# Side-chain substitutions in a minibinder against a bacterial GIY-YIG domain-containing protein

The surface that the binder covers on this bacterial GIY-YIG domain-containing protein combines a strand, a helical face and nearby loops. Leucines and isoleucines form a nonpolar patch, bordered by lysines, arginines and tyrosines. All structures and binding outcomes described here are computed predictions, and none comes from an assay.

Target sequence: MEVTVYILRCADGSYYTGLTKQDIEARVWEHNAAIYDGYTRHRLPVELVFTETYDRILDAIVRERQIKGWSRVKKQALIAMNYEGLPELSKNRSKRSG

The starting binder, a 68-residue minibinder: QSEEERDKERVRELIKKAREMIKNGAPLDDIYDVVIEIFDVLNSVKDKKELMPKIDKVLERLEEIEKQ

Co-folded model of the target and the binder:
Amino acid sequence: MEVTVYILRCADGSYYTGLTKQDIEARVWEHNAAIYDGYTRHRLPVELVFTETYDRILDAIVRERQIKGWSRVKKQALIAMNYEGLPELSKNRSKRSG
Amino acid sequence: QSEEERDKERVRELIKKAREMIKNGAPLDDIYDVVIEIFDVLNSVKDKKELMPKIDKVLERLEEIEKQ
Repeated sequence: MEVTVYILRCADGSYYTGLTKQDIEARVWEHNAAIYDGYTRHRLPVELVFTETYDRILDAIVRERQIKGWSRVKKQALIAMNYEGLPELSKNRSKRSG
Repeated sequence: QSEEERDKERVRELIKKAREMIKNGAPLDDIYDVVIEIFDVLNSVKDKKELMPKIDKVLERLEEIEKQ
């Protein structure tokens, strides 16, 4: 059984990380239809910018929690499909390069 | 603010529902639907400190069940 971790870019420029067992196109449509009374309802329209599939829901949950805790820059790197750049982006958290 | 308190209450209800479903031997797919909804609602909650330990216990129990 596949579970999808996905990221939406919201109208305010923020990112929403979610999980679904449903077809991702249907899930995105539900967000844009304002069916959900939550984070995205006040930030429409939303755009699908990233998906990853997992065989185990618990692994997808771990990944979703990981992504949700990332900085905006780290999320943007993931969206650009730059997996090799992620360790470099985590170093930016220091800000003590001067 | 009152919306965040309603969202926190919703998460508490979903945690209780997941716990009851685990105790009653509900299908794992049904329990996971509840857990997915927990994480959806949690996106609107800034102060998660009360809730995360409870959620983690549910996840630990589900991990144990899957190993069976």

The binder initially meets the target through its second and third helices. Each variant is made from, and compared with, the best design so far, called the reference. Substitutions always refer to the binder.

## L59→D

Judged against the reference, this variant's predicted hold on the target is much looser. Binder L59, in helix 3, rests against target I61, and with aspartate there, no reliable binding pose emerges. Trading a nonpolar contact for a charge that is costly to shield from water may be responsible.

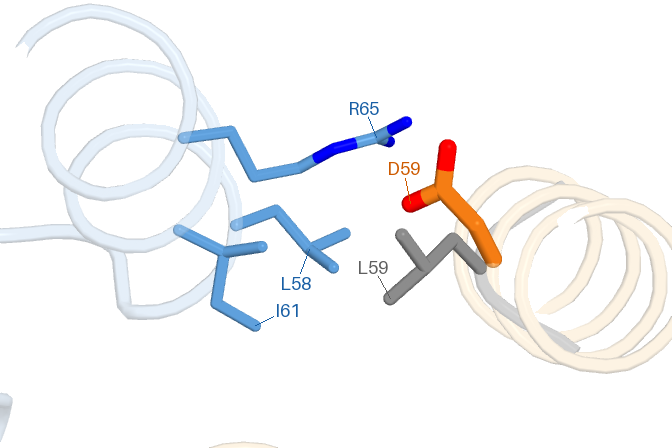
L59→D, laid onto the earlier design's pose, with the old side chain in gray, the new one in orange and target L58, I61 and R65 in blue. These views use one predicted model apiece and draw its polar contacts as dashes; the discussion ignores those that don't recur across predictions.

## D29→E + D40→Y

The likely result of these helix 2 substitutions is worse binding. Binder D29 only grazes target M1 and K21, whereas the longer glutamate lies against M1 and forms a salt bridge and a backbone hydrogen bond with K21. At position 40, tyrosine contacts target Y16, H31 and Y36 but gives up the aspartate's hydrogen bond to Y16 and salt bridge with R27. The new contacts may not repay that loss, although neither substitution is tested alone.

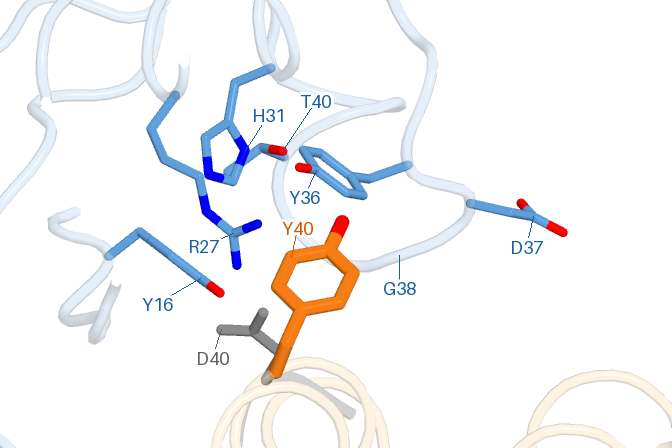
D40→Y, with target Y16, R27, H31 and Y36 among the residues drawn.

## L62→Y

In this variant, the modelled interaction with the target is weakened. Binder L62, in helix 3, meets target L58, and the tyrosine version cannot be placed with confidence. A larger ring with a polar tip may fit this aliphatic contact poorly.

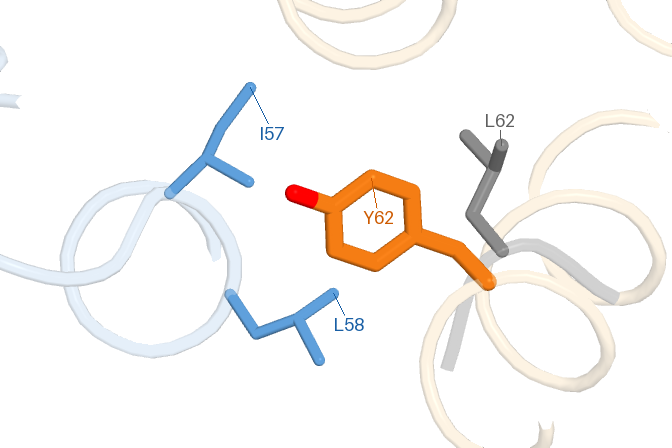
L62→Y beside target I57 and L58.

## Y32→K

The interface is predicted to bind far worse with this substitution. Binder Y32, in helix 2, covers target I57 and L58, while lysine leaves the pose uncertain. A flexible, charged chain is probably a poor substitute for a broad ring on this nonpolar surface.

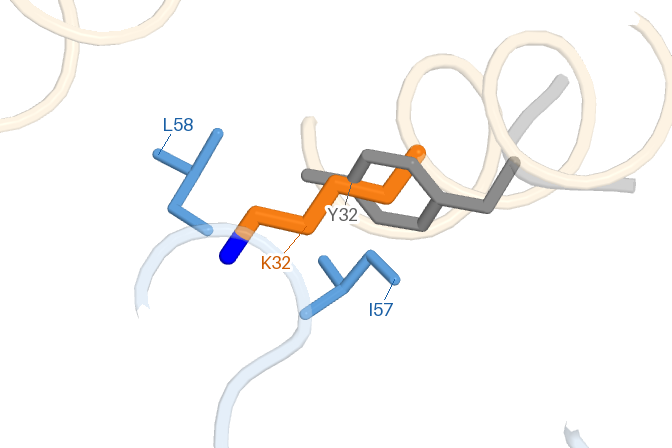
Y32→K beside target I57 and L58.

## D40→N + M52→I + L59→R + E63→D

All told, this variant is expected to bind more weakly, and it has no dependable pose. Neutralizing binder D40 removes the charge that pairs with target R27. In helix 3, isoleucine replaces a methionine that just brushes target R65, arginine replaces the leucine on target I61, and aspartate shortens a glutamate that reaches target R56 and L58. The added positive charge near R65 could be unfavorable, but the effects cannot be separated.

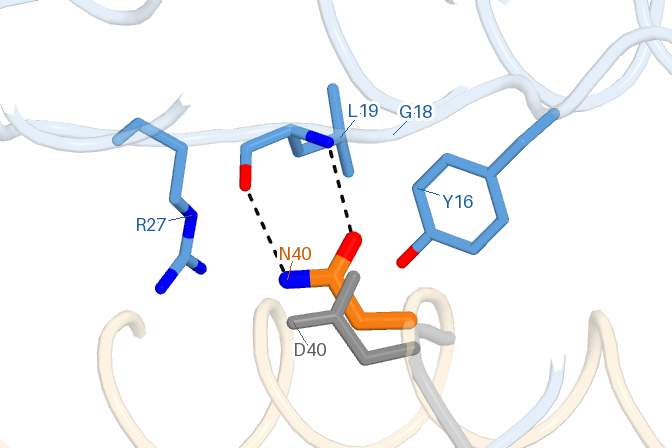
D40→N with target Y16, G18, L19 and R27.

## F39→L + L62→K

The predicted grip on the target is far looser, and the model settles on no convincing arrangement. In the reference, binder F39 in helix 2 spans target L19, I61 and R65, while binder L62 meets target L58. Shrinking the first and charging the second could each erode the nonpolar contact.

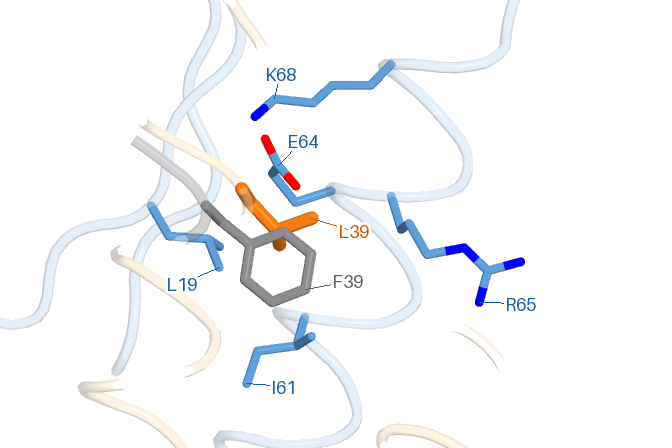
F39→L with target L19, I61, E64, R65 and K68.

## D7→Y

Here the prediction is better binding. Binder D7, in helix 1, has no persistent contact with the target, but tyrosine lies against the loop at target D37 and G38. Glycine leaves its backbone accessible to a flat ring, and removing an acid near D37 may also help. This variant becomes the reference.

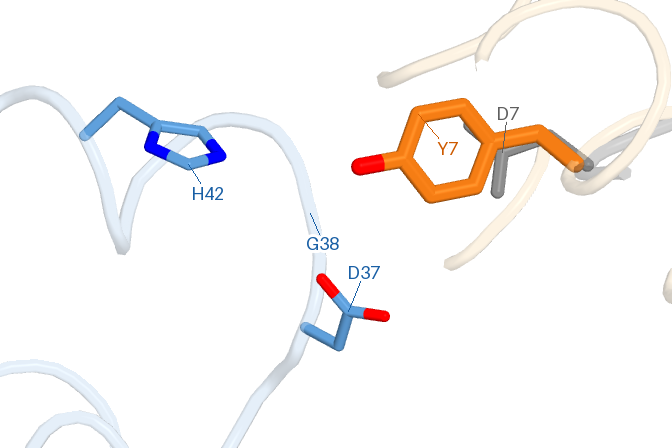
D7→Y with target D37, G38 and H42.

## L59→D with Y7 present

With this substitution, the computed interaction is again greatly weakened. The contact between binder L59 and target I61 gives way to an unresolved pose, so the added tyrosine in helix 1 does not appear to compensate.

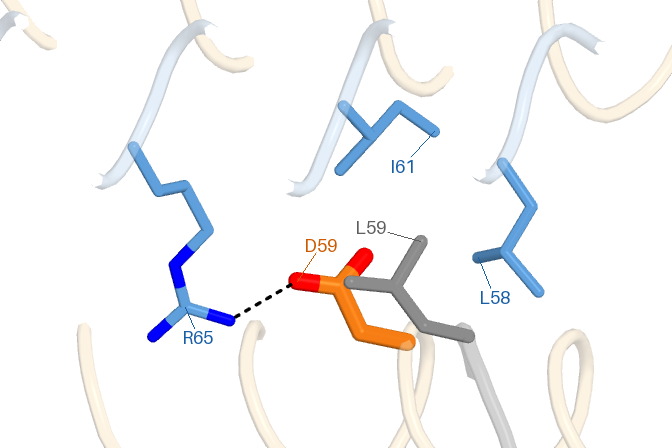
L59→D near target L58, I61 and R65.

## A26→E + S44→N

The modelled interface binds about as well as that of the reference. Binder position 26, in a loop, stays clear of the target with either residue. In helix 2, N44 keeps the serine's hydrogen bond to the backbone of target Y39 and adds contact with target G38, while binder Y7 loses contact with target D37. The gain and loss may offset each other, and neither substitution is kept.

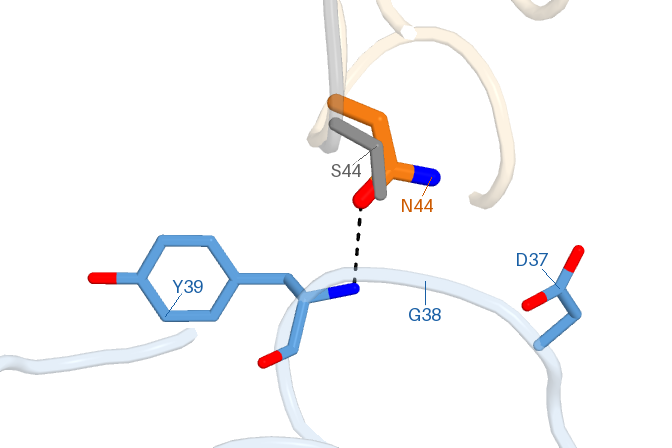
S44→N with target D37, G38 and Y39.

## Q1→M + F39→Y + D40→G + L59→D

Taken together, these substitutions are predicted to bind the target more strongly. Binder position 1 makes no lasting contact before or after. Binder Y39 retains the phenylalanine's contacts with target L19, I61 and R65, adding contact with E64 and a backbone hydrogen bond with K68. Binder G40 surrenders the salt bridge with target R27 and only skims Y16. Binder D59 now stays against target I61 and pairs with R65.

Elsewhere, binder N43 exchanges its hydrogen bonds to target Y16 and K68 for contact with target Y39, and binder E63 loses its salt bridge with target R56. Because L59→D alone is so damaging, its effect evidently depends on its companions. Perhaps the changes at 39 and 40 let the helices settle differently, but no single substitution can be credited. All four enter the reference.

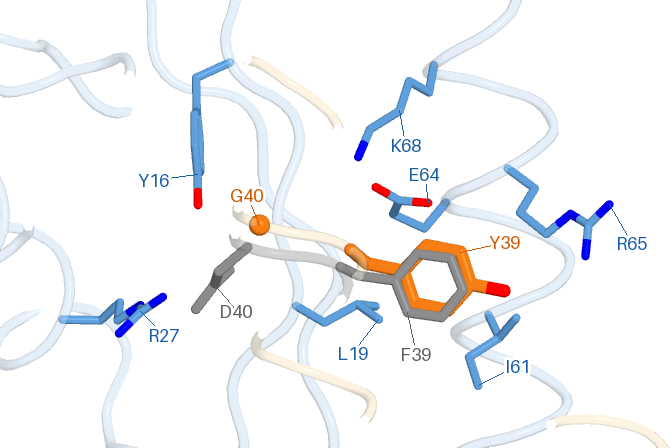
F39→Y + D40→G with target Y16, L19, R27, I61, E64, R65 and K68.

## I15→V

Against the new reference, the computed hold is neither firmer nor looser. Neither residue at this helix 1 position has a stable target contact, and the binder seems to tolerate the slightly smaller side chain. I15 is retained.

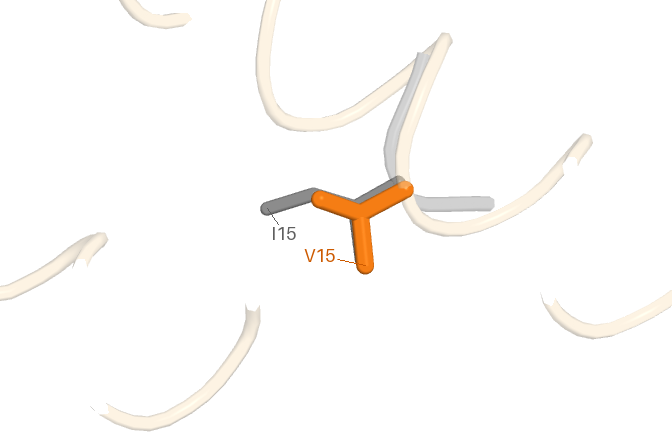
I15→V, with no target residue close enough to be drawn.

## A18→V

The expected outcome is worse binding. Binder position 18, also in helix 1, is away from the interface in both designs, yet binder D59 loses contact with target I61. The branched valine might disturb how the binder's helices fit together, though the contacts do not establish a cause.

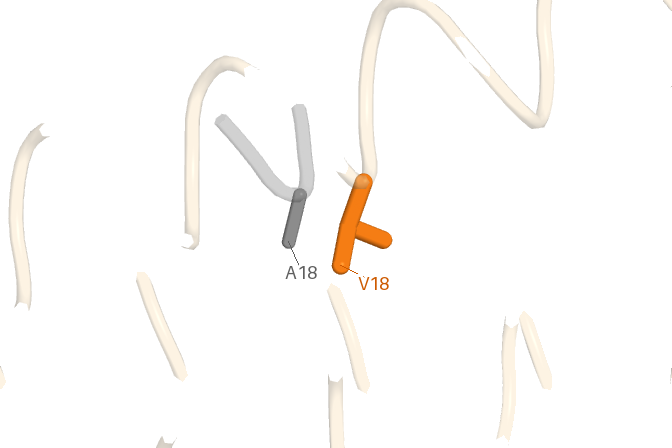
A18→V, with no target residue near enough to show.

## Y32→L

The predicted interaction is severely weakened. Binder Y32 lies against target M1 and I57 in this reference, and leucine yields no trustworthy pose. Together with the lysine result, this suggests that the site needs the breadth or reach of tyrosine, and that nonpolar character alone is insufficient.

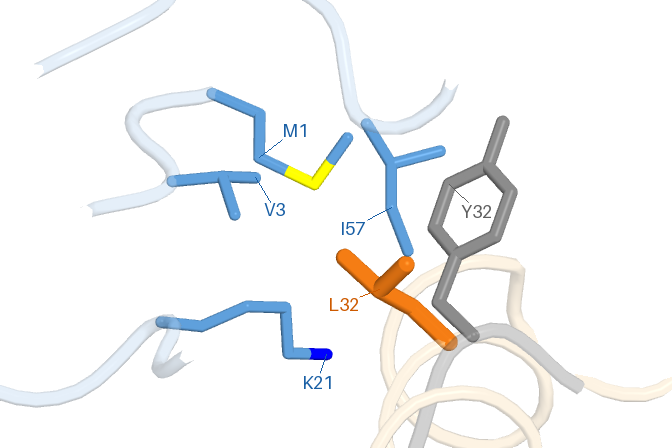
Y32→L, laid onto the earlier design's pose, with target M1, V3, K21 and I57.

## A26→E + S44→N with Y39, G40 and D59 present

On this reference, the pair gives an interface predicted to bind far worse. Binder E26 remains out of contact, and N44 again adds target G38 to the hydrogen bond with the backbone of target Y39. Binder Y7 trades its packing on G38 for a hydrogen bond to that residue's backbone, and binder Y32 gains target L58.

However, binder N43 loses contact with target Y39, binder D59 leaves target I61, and binder E3 approaches the like charge of target D37. These shifts may explain why a previously neutral pair is now costly.

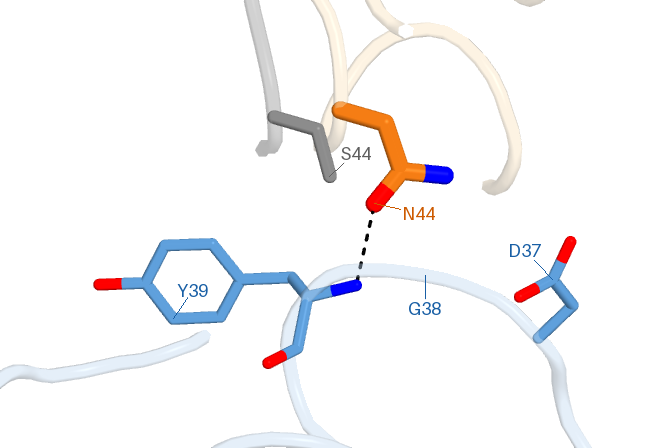
S44→N beside target D37, G38 and Y39.

## V11→I + K17→E + G40→D + D59→L

Overall, this variant is expected to bind more weakly. Binder positions 11 and 17, in helix 1, stay off the target. Restoring D40 recovers the hydrogen bond to target Y16 and the salt bridge with R27, while L59 keeps target I61 but cannot pair with R65. Binder Y39 loses its contacts with target E64 and K68, and binder N43 regains a hydrogen bond to K68 while leaving target Y39. The result is consistent with G40 and D59 suiting this background, although the helix 1 substitutions may also contribute.

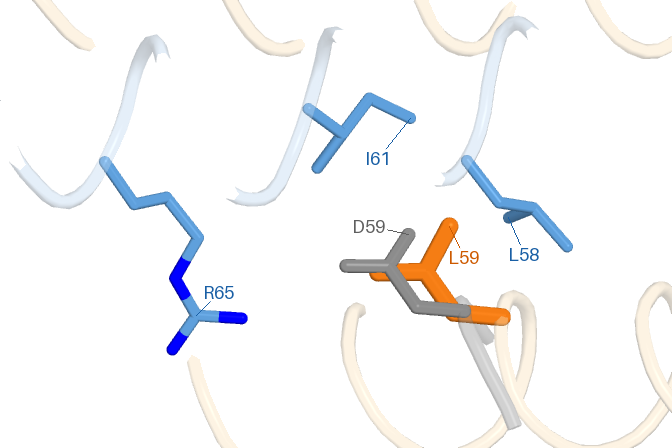
D59→L with target L58, I61 and R65.

## K54→L

The modelled hold on the target is much looser. Binder position 54, in helix 3, does not engage the target as lysine or leucine, but binder N43 loses target Y39 and binder D59 loses target I61. The effect appears indirect, and the contacts do not account for its size.

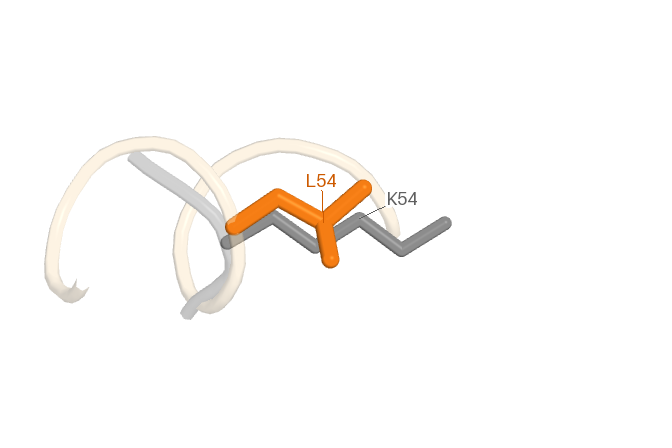
K54→L, with no target residue within drawing range.

## S44→N + K48→D

This pair points to likely better binding. As before, binder N44 contacts target G38 and keeps the hydrogen bond to the backbone of target Y39. Binder K48, in a loop, lies at the fringe of target K68, whereas D48 makes no steady contact. Binder N43 recovers hydrogen bonds to target Y16 and K68, and binder M52 settles against target R65. In exchange, N43 leaves target Y39, and binder Y39 loses target E64 and K68.

Removing a positive charge near K68 may help, but neither substitution is isolated, and N44 brings no gain when paired with E26. Both are carried forward.

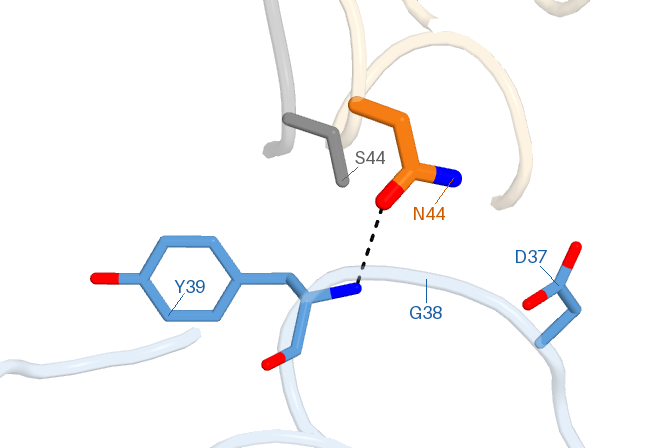
S44→N against target D37, G38 and Y39.

## The resulting design

The best design carries Q1→M + D7→Y + F39→Y + D40→G + S44→N + K48→D + L59→D. It is predicted to bind far better than the starting binder, with a confidently modelled interface.

Final sequence: MSEEERYKERVRELIKKAREMIKNGAPLDDIYDVVIEIYGVLNNVKDDKELMPKIDKVDERLEEIEKQ

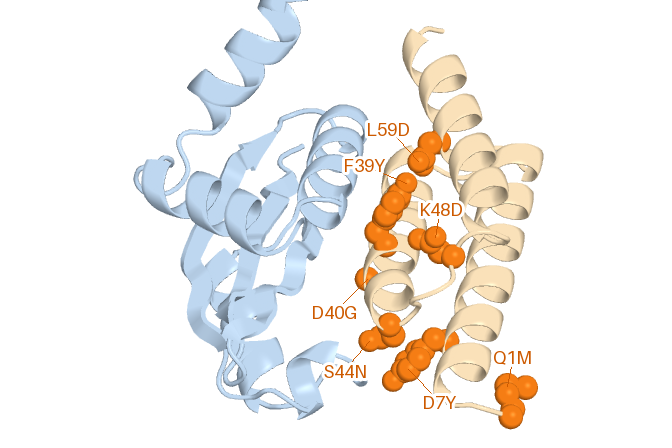
The whole final complex, with the target in pale blue, the binder in pale orange and side chains that differ from the start as orange spheres.

## What the target asks of a binder

The predictions favor aromatic and aliphatic cover for the target's nonpolar patch. Binder Y32 covers target M1 and I57, I36 meets L19, K21 and I57, a ring at 39 spans L19, I61 and R65, and L62 meets L58. Tyrosine at binder position 7 extends the interface to the target's D37–G38 loop and is the only substitution to improve predicted binding by itself.

Around this patch, the favored design sets acids against the target's basic residues: binder D29 and D33 with K21, D56 and D59 with R65, and E66 with R56. Binder N43 and N44 supply hydrogen bonds, the first to target Y16, K68 and the T17 backbone, the second to the backbone of target Y39. Aspartate at 59 is favored only in designs that also carry M1, Y39 and G40, and N44 only alongside D48.

The predictions argue against lysine or leucine at binder position 32, tyrosine at 62, the F39→L + L62→K pair, and L59→D on its own. They also disfavor A18→V and K54→L, which show that residues with no target contact can still matter to the modelled interface.